# Fitting a minibinder to a bacterial CENP-V/GFA protein

This site on a bacterial CENP-V/GFA domain-containing protein mixes aromatic side chains, exposed backbone and charges of both signs across strands and loops. A binder must cover the greasy parts while leaving polar groups with partners or access to water. All complexes here are modelled, and all outcomes are predictions drawn from them, not measurements.

Target: MYKTQPTITGGCQCGAIRYALFEWPESTICHCRMCQKAVGGPFAALSKVRRECFAWTRGQPAAFRSSNAAERQFCRACGTPLAFHYLEDGDSIEVTTGSLDHPADLPPKKNFGVASRLPWIALLVPGGLPEVPPDGSRVIVSRQHPDHETAEWPIPA

Starting binder: QDEDEDEEEDRRFFARLFNEINTLPAKEAIKTVMEKLSKSGKLGSKRAPEYMEILALALENKLRQ

Backbone model:
Amino acid sequence: MYKTQPTITGGCQCGAIRYALFEWPESTICHCRMCQKAVGGPFAALSKVRRECFAWTRGQPAAFRSSNAAERQFCRACGTPLAFHYLEDGDSIEVTTGSLDHPADLPPKKNFGVASRLPWIALLVPGGLPEVPPDGSRVIVSRQHPDHETAEWPIPA
Amino acid sequence: QDEDEDEEEDRRFFARLFNEINTLPAKEAIKTVMEKLSKSGKLGSKRAPEYMEILALALENKLRQ
């Protein structure tokens, strides 16, 4: 089976906002405090492309001017953090790697913001913390958009 | 000429096209796509089938709205 590398796509959890990357991104981890706050996690996983190789393909994200130089884009409907870019002099945009349809394809290659790296990050590797098995006591029906392009959105129930 | 430069130009063209039409209502988006593709010859590009699949889904979504 022979495959060409597909156009990389992603979007928010609910599917209201989608995007495409037209080149292979550079995948990184940023530990800085702003990134921790932006994603509500210990770090942001980010995939960077040139702006000329990026497009929104469904919807328009909301934005927060996080500094005098940059803004962060997110889905107003479901809250998914989606992108970071500089307003001037920037030629790139970074999407959150977890918002990509296939984040496993983009292992990070560098760490940034290491001065703010949380001291317990090493516990996150397999074997670092006890694994709690699923208990199945609650029936979960996901409202997550599928991990691919769709013509139909909202997706019928 | 250089296949790498042509492919780079094609990526930029399609990214720009997607961004332009994303803000448009369906009828204007379809008109813009047809005009830009007919003038550019980009339907002949190596990755056009892949880009056209994504584009068709995006346009169909606009029509359903």
């Amino acid at each position: 089976m022979y495959k060409t590398q597909p156009t990389i796509t992603g979007g928010c959890q609910c599917g209201a906002i989608r995007y495409a990357l037209f080149e292979w991104p550079e995948s990184t981890i940023c530990h800085c405090r702003m990134c921790q706050k932006a994603v509500g996690g210990p770090f942001a996983a980010l995939s960077k492309v040139r702006r000329e190789c990026f497009a929104w393909t469904r919807g328009q994200p909301a934005a927060f001017r996080s500094s005098n130089a940059a803004e962060r884009q997110f889905c107003r409907a479901c809250g998914t953090p989606l992108a970071f870019h500089y307003l001037e002099d920037g030629d790139s945009i970074e999407v959150t790697t977890g918002s990509l349809d296939h984040p496993a394809d983009l292992p990070p290659k560098k760490n940034f913001g290491v001065a703010s790296r949380l001291p317990w990050i090493a516990l996150l590797v397999p074997g670092g913390l006890p694994e709690v098995p699923p208990d199945g006591s609650r029936v979960i029906v996901s409202r997550q958009h599928p991990d691919h392009e769709t013509a139909e959105w909202p997706i019928p129930a | 000429q250089d296949e790498d430069e042509d492919e780079e130009e094609d990526r930029r063209f399609f990214a720009r096209l997607f961004n332009e039409i994303n803000t448009l209502p369906a009828k204007e988006a379809i008109k813009t796509v047809m005009e830009k593709l007919s003038k550019s010859g980009k339907l002949g590009s190596k990755r056009a089938p892949e880009y056209m699949e994504i584009l068709a889904l995006a346009l169909e979504n606009k029509l359903r709205q």

The 65-residue binder meets the target mainly through helices 1 and 3. Substitutions are always in the binder, and each mutant is compared with the reference, the best design so far.

## Mutant 1

Q: What does lysine in place of Ile54 do?

A: The calculation strongly disfavors it. Ile54, in helix 3, lies against target Thr7 and Glu149, whereas the mutant finds no reliable placement. Despite the nearby glutamate, this spot probably suits a hydrocarbon better than a charge.

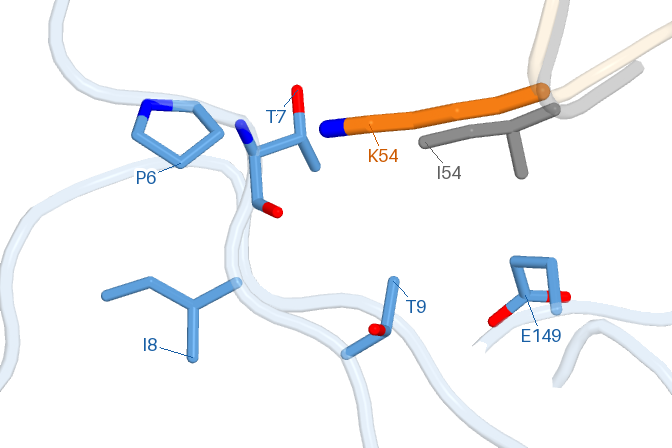
Lysine in place of Ile54, overlaid on the earlier pose near target Thr7 and Glu149, with the old side chain gray, the new orange and target residues blue. Only one of the repeated predictions is pictured each time, with dashes for its possible hydrogen bonds; some don't hold up in repeat predictions, and the text doesn't count them.

## Mutant 2

Q: How do tyrosines in place of Arg11 and Phe18 fare?

A: They are expected to hurt greatly. In helix 1, Arg11 hydrogen-bonds to the backbone of target Phe22, while Phe18 rests on target Phe22, Ala55 and Thr57. The mutant has no dependable pose. Either ring could cause crowding, but their effects cannot be separated.

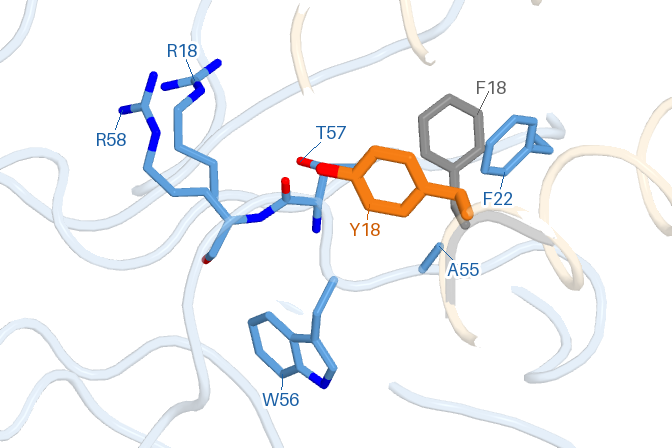
Tyrosine in place of Phe18, overlaid on the earlier pose near target Phe22, Ala55 and Thr57.

## Mutant 3

Q: What about arginine in place of Glu50?

A: Binding is less likely, by the model. This helix 3 position still touches target Thr7 but stops hydrogen-bonding to it, and binder Arg47 loses its bond to the target's Gln5 backbone. Positive charge may suit this spot poorly.

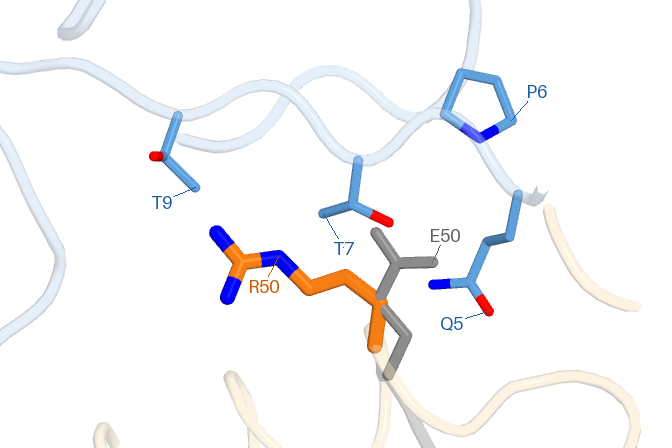
Arginine in place of Glu50, beside target Gln5, Pro6 and Thr7.

## Mutant 4

Q: Does lysine in place of Arg12 matter?

A: It is predicted to improve binding and becomes the reference. Like arginine, lysine forms a salt bridge from helix 1 to target Glu52 while lying near the like-charged target Arg50. Binder Asn61 newly leans on target Ala151, but such similar contacts hardly explain the gain.

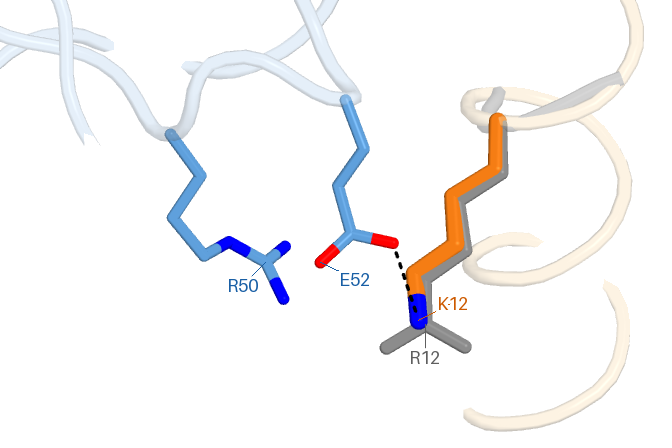
Lysine in place of Arg12, near target Arg50 and Glu52.

## Mutant 5

Q: What follows from leucines in place of Glu7 and Glu60, glycine in place of Phe14 and methionine in place of Phe18?

A: Predicted binding is severely impaired, and no trustworthy pose emerges. Both phenylalanines cover target Phe22 in the reference, Glu60 touches target Ala151, and Glu7 has no lasting partner. Lost aromatic packing and glycine's tendency to loosen helices are plausible causes, neither tested alone.

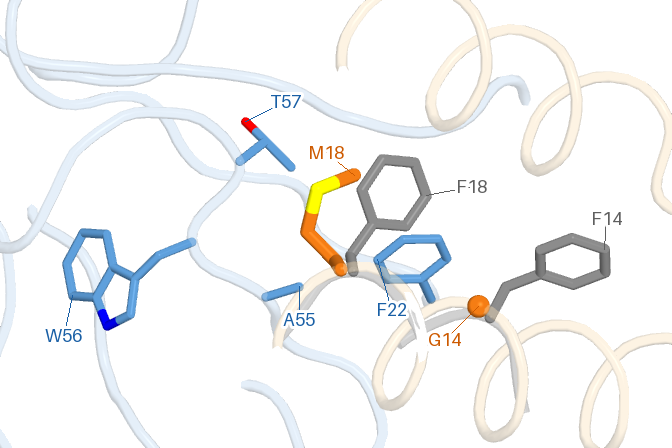
Methionine in place of Phe18 and glycine in place of Phe14, overlaid on the earlier pose near target Phe22 and Ala55.

## Mutant 6

Q: How does lysine in place of Glu8 fare?

A: This mutant is far less likely to bind, by the model. Glu8, in helix 1, forms a salt bridge with target Arg50, while lysine holds no stable contact. The charge pair appears important, since hydrogen bonds regained between binder Glu50 and target Thr7 do not compensate.

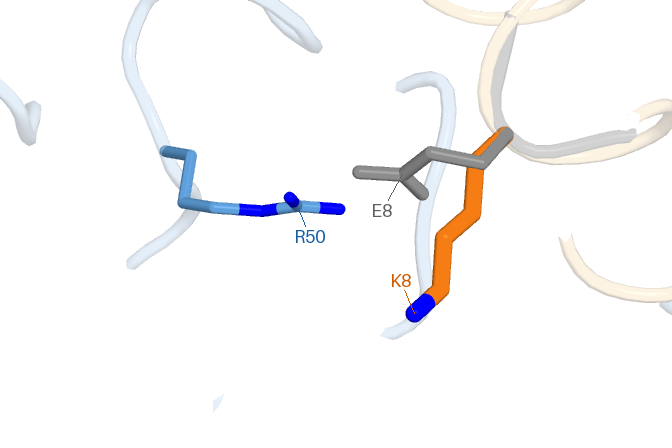
Lysine in place of Glu8, near target Arg50.

## Mutant 7

Q: What comes of glutamate in place of Lys12 and tyrosine in place of Arg47?

A: The pair is heavily disfavored by the calculation. Glu12 gains a salt bridge to target Arg50 but faces like charge at target Glu52, its former partner. In a binder loop, Tyr47 gives up arginine's bond to the target's Gln5 backbone. Either change could be responsible.

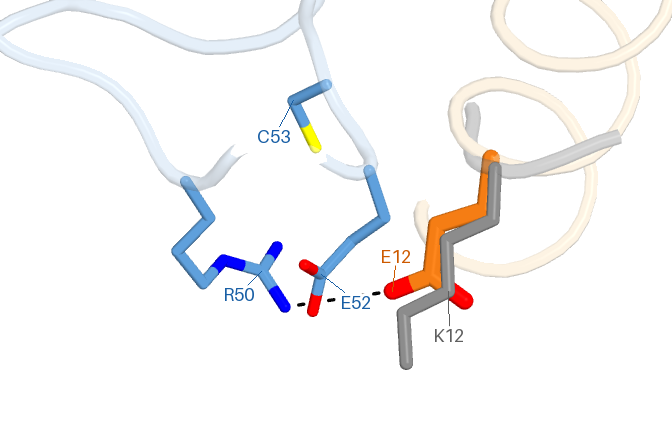
Glutamate in place of Lys12, near target Arg50 and Glu52.

## Mutant 8

Q: And aspartate in place of Glu7?

A: Predicted binding is essentially unchanged, and the reference stays. Neither acid keeps a steady hold on the target from this helix 1 position, so shortening it probably matters little.

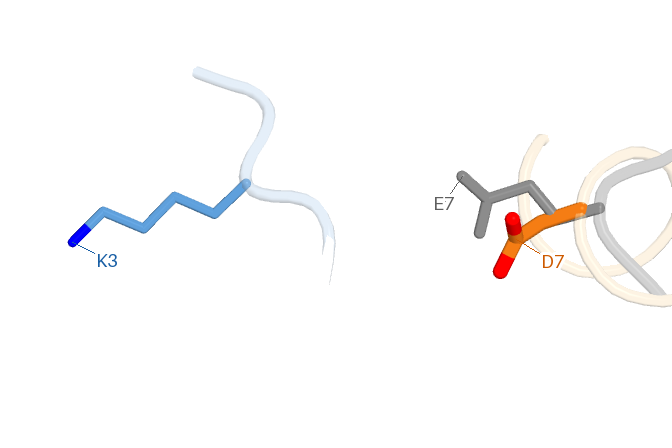
Aspartate in place of Glu7, with target Lys3.

## Mutant 9

Q: What happens with arginine in place of Glu3, valine in place of Glu7, aspartate in place of Asn19 and glutamine in place of Glu50?

A: Together they are expected to hurt badly. The binder adopts a different pose, with Asp19 pairing with target Arg51, Gln50 touching target Thr4, and positions 3 and 7 still unengaged. Asn19's hydrogen bonds to the backbone of target Phe54 and Trp56 disappear. Aspartate lacks the amide's hydrogen-bond donor, a possible cause among several.

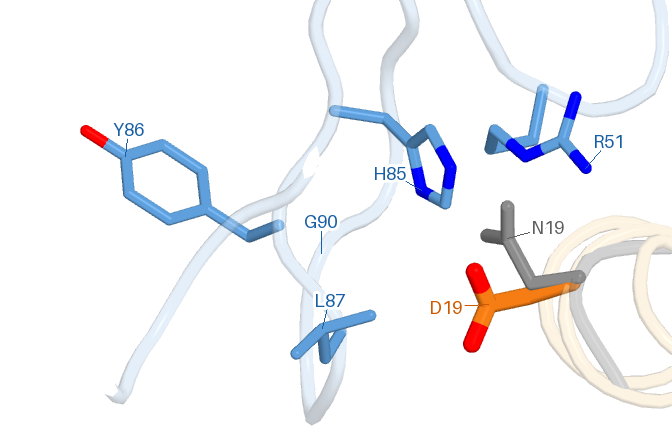
Aspartate in place of Asn19, with the old binder overlaid on the new pose near target Arg51, His85 and Tyr86.

## Mutant 10

Q: What does tryptophan in place of Tyr51 do?

A: It is predicted to impair binding sharply. The larger ring still reaches target Phe22 from helix 3, but the pose shifts. Binder Phe14 leaves target Phe22, and binder Asn22 leaves target Thr57. The extra bulk seems to displace helix 1.

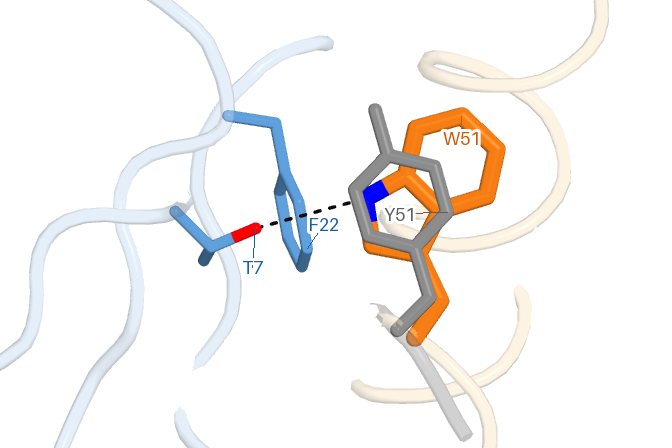
Tryptophan in place of Tyr51, beside target Thr7 and Phe22.

## Mutant 11

Q: How about asparagine in place of Phe14, phenylalanine in place of Arg47, and glutamates in place of Ala58 and Arg64?

A: The model makes binding much less likely. Asn14 offers target Phe22 a small polar group, and Phe47 has no regular partner. In helix 3, Glu58 forms a salt bridge with target Arg58 but nears the like-charged target Glu149, while Glu64 loses the bridge to target Glu152. The losses may outweigh the new pairing.

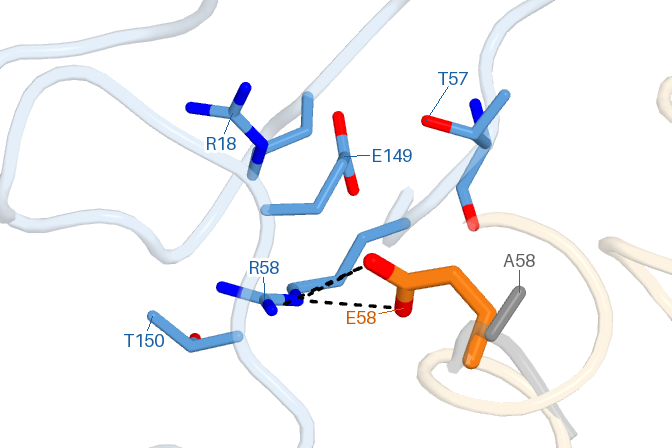
Glutamate in place of Ala58, near target Thr57, Arg58 and Glu149.

## Mutant 12

Q: What results from tryptophan in place of Arg11 and tyrosine in place of Asn22?

A: The calculation weighs heavily against them and yields no convincing pose. In the reference, Arg11 lies on target Phe22 and Glu23, and Asn22 hydrogen-bonds to the backbone of target Arg58 and Gly59. Bulky rings may not fit at one or both positions.

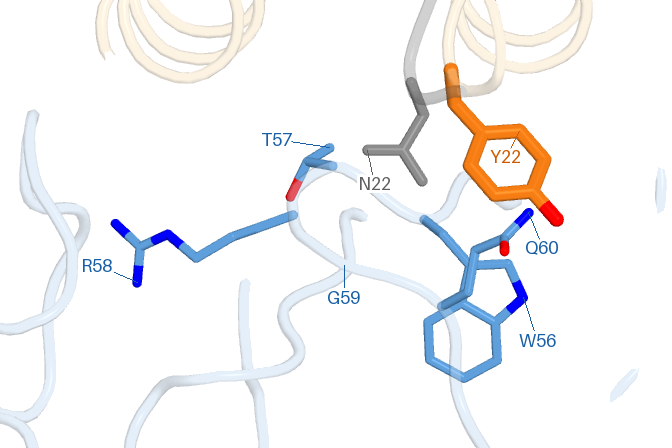
Tyrosine in place of Asn22, near target Trp56, Arg58 and Gly59.

## Mutant 13

Q: And tryptophan in place of Arg11 with valine in place of Ile54?

A: A large loss of binding is predicted, again without a reliable pose. Valine may reach less well toward target Thr7 and Glu149. However, every mutant with a ring at position 11 has fared similarly, suggesting crowding beside target Phe22.

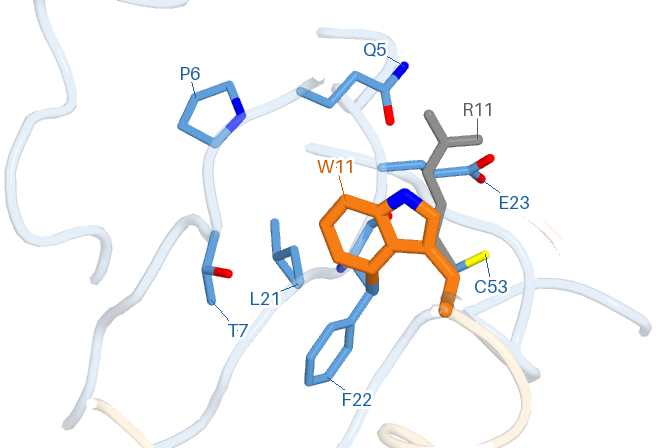
Tryptophan in place of Arg11, near target Phe22, Glu23 and Cys53.

## Mutant 14

Q: How do lysine in place of Glu50 and glutamine in place of Glu60 perform?

A: They are expected to hurt. Lys50 settles against target Thr7, which glutamate only grazes in this reference, and Gln60 still touches target Ala151. Binder Arg47 and Asn61 lose backbone bonds to target Gln5 and Trp153, respectively. The resemblance to mutant 3 casts suspicion on positive charge at position 50.

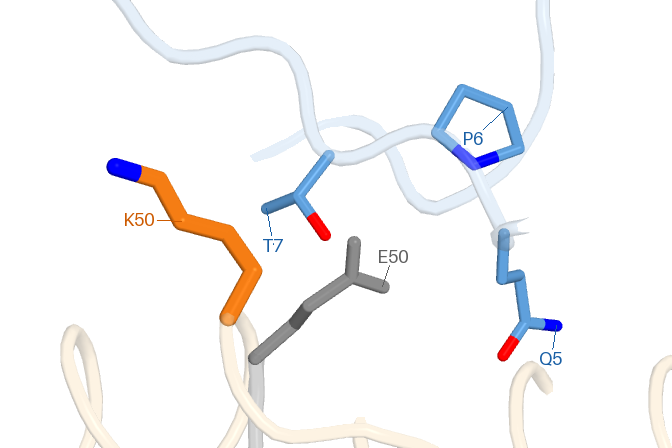
Lysine in place of Glu50, beside target Gln5, Pro6 and Thr7.

## Mutant 15

Q: What about valine in place of Ala58 and tyrosine in place of Asn61?

A: The calculation favors this mutant, which becomes the reference. Valine, like alanine, only brushes target Thr57. Tyr61 trades hydrogen bonds to the backbone of target Ala151 and Trp153 for packing against both residues and target Arg58. That broad ring contact may explain the gain, though neither substitution is tested alone.

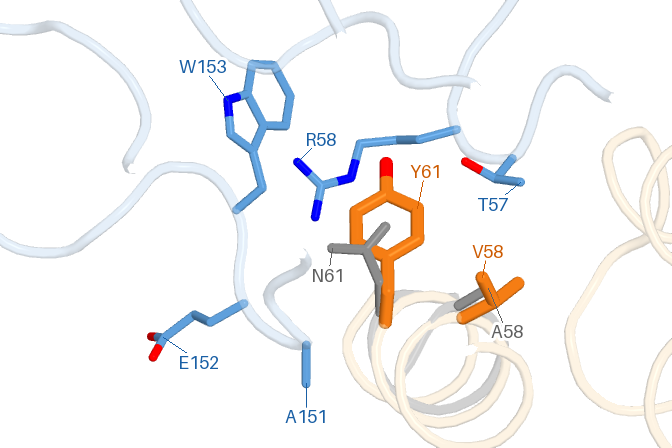
Tyrosine in place of Asn61 and valine in place of Ala58, near target Thr57, Arg58, Ala151 and Trp153.

## Mutant 16

Q: What follows from alanine in place of Arg11 and isoleucine in place of Phe18?

A: Binding is about equally likely, by the model, so the reference stays. Ala11 still touches target Phe22, shedding both the backbone hydrogen bond and the like-charge encounter with target Arg50. Ile18 keeps target Phe22 and exchanges target Thr57 for Ala55. Smaller nonpolar groups seem tolerated, although opposing effects could cancel.

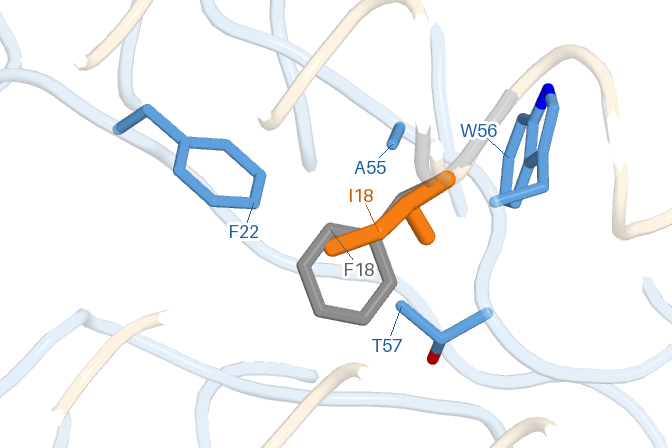
Isoleucine in place of Phe18, near target Phe22, Ala55 and Thr57.

## Mutant 17

Q: What comes of aspartate in place of Glu8, alanine in place of Arg11, leucine in place of Ile54 and isoleucine in place of Leu57?

A: The set is expected to help and becomes the reference. Asp8 preserves the salt bridge to target Arg50, and Ala11 touches target Phe22. Leu54 keeps target Glu149 but releases Thr7, while Ile57 retains target Glu149, Thr150 and Ala151. Less repulsion near target Arg50 or a snugger fit might contribute, but no substitution earns individual credit.

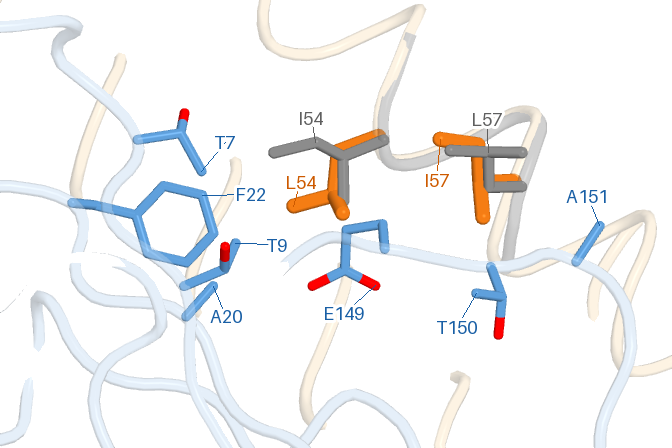
Isoleucine in place of Leu57 and leucine in place of Ile54, near target Thr7, Glu149, Thr150 and Ala151.

## The resulting design

Mutant 17 is the best overall, carrying Asp8, Ala11, Lys12, Leu54, Ile57, Val58 and Tyr61. Its interface is confidently modelled, and it is predicted to be far more likely to bind than the start.

Final binder: QDEDEDEDEDAKFFARLFNEINTLPAKEAIKTVMEKLSKSGKLGSKRAPEYMELLAIVLEYKLRQ

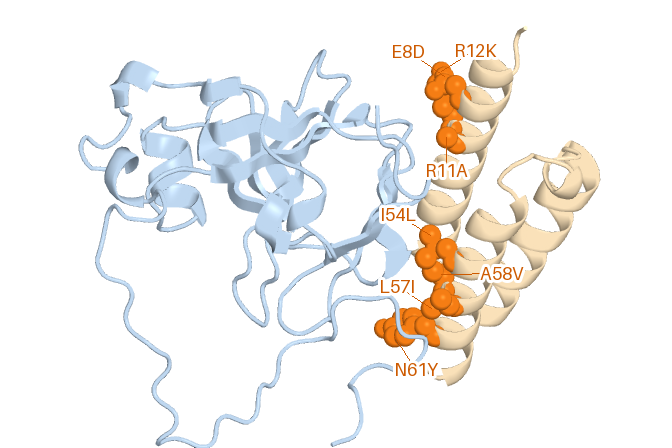
The final complex, with the target pale blue, the binder pale orange and side chains that differ from the start as orange spheres.

## What does this target want?

The predictions favor nonpolar cover for target Phe22, supplied by binder Ala11, Phe14, Ala15, Phe18 and Tyr51. Beside it, they favor an acid at binder position 8 for target Arg50 and lysine at 12 for target Glu52. The amides of binder Asn19 and Asn22 meet the target backbone between Phe54 and Gly59.

Along helix 3, the favored design places leucine or isoleucine at 54 and 57 against the target's Glu149 to Ala151 loop, tyrosine at 61 against target Arg58 and Trp153, and arginine at 64 opposite target Glu152.

The clearest predicted liabilities are lysine at binder positions 8 or 54, tryptophan at 51 and arginine at 50. Rings at 11 or 22, loss of Phe14, and acids at 12 or 19 also look risky, though that evidence comes only from combined substitutions.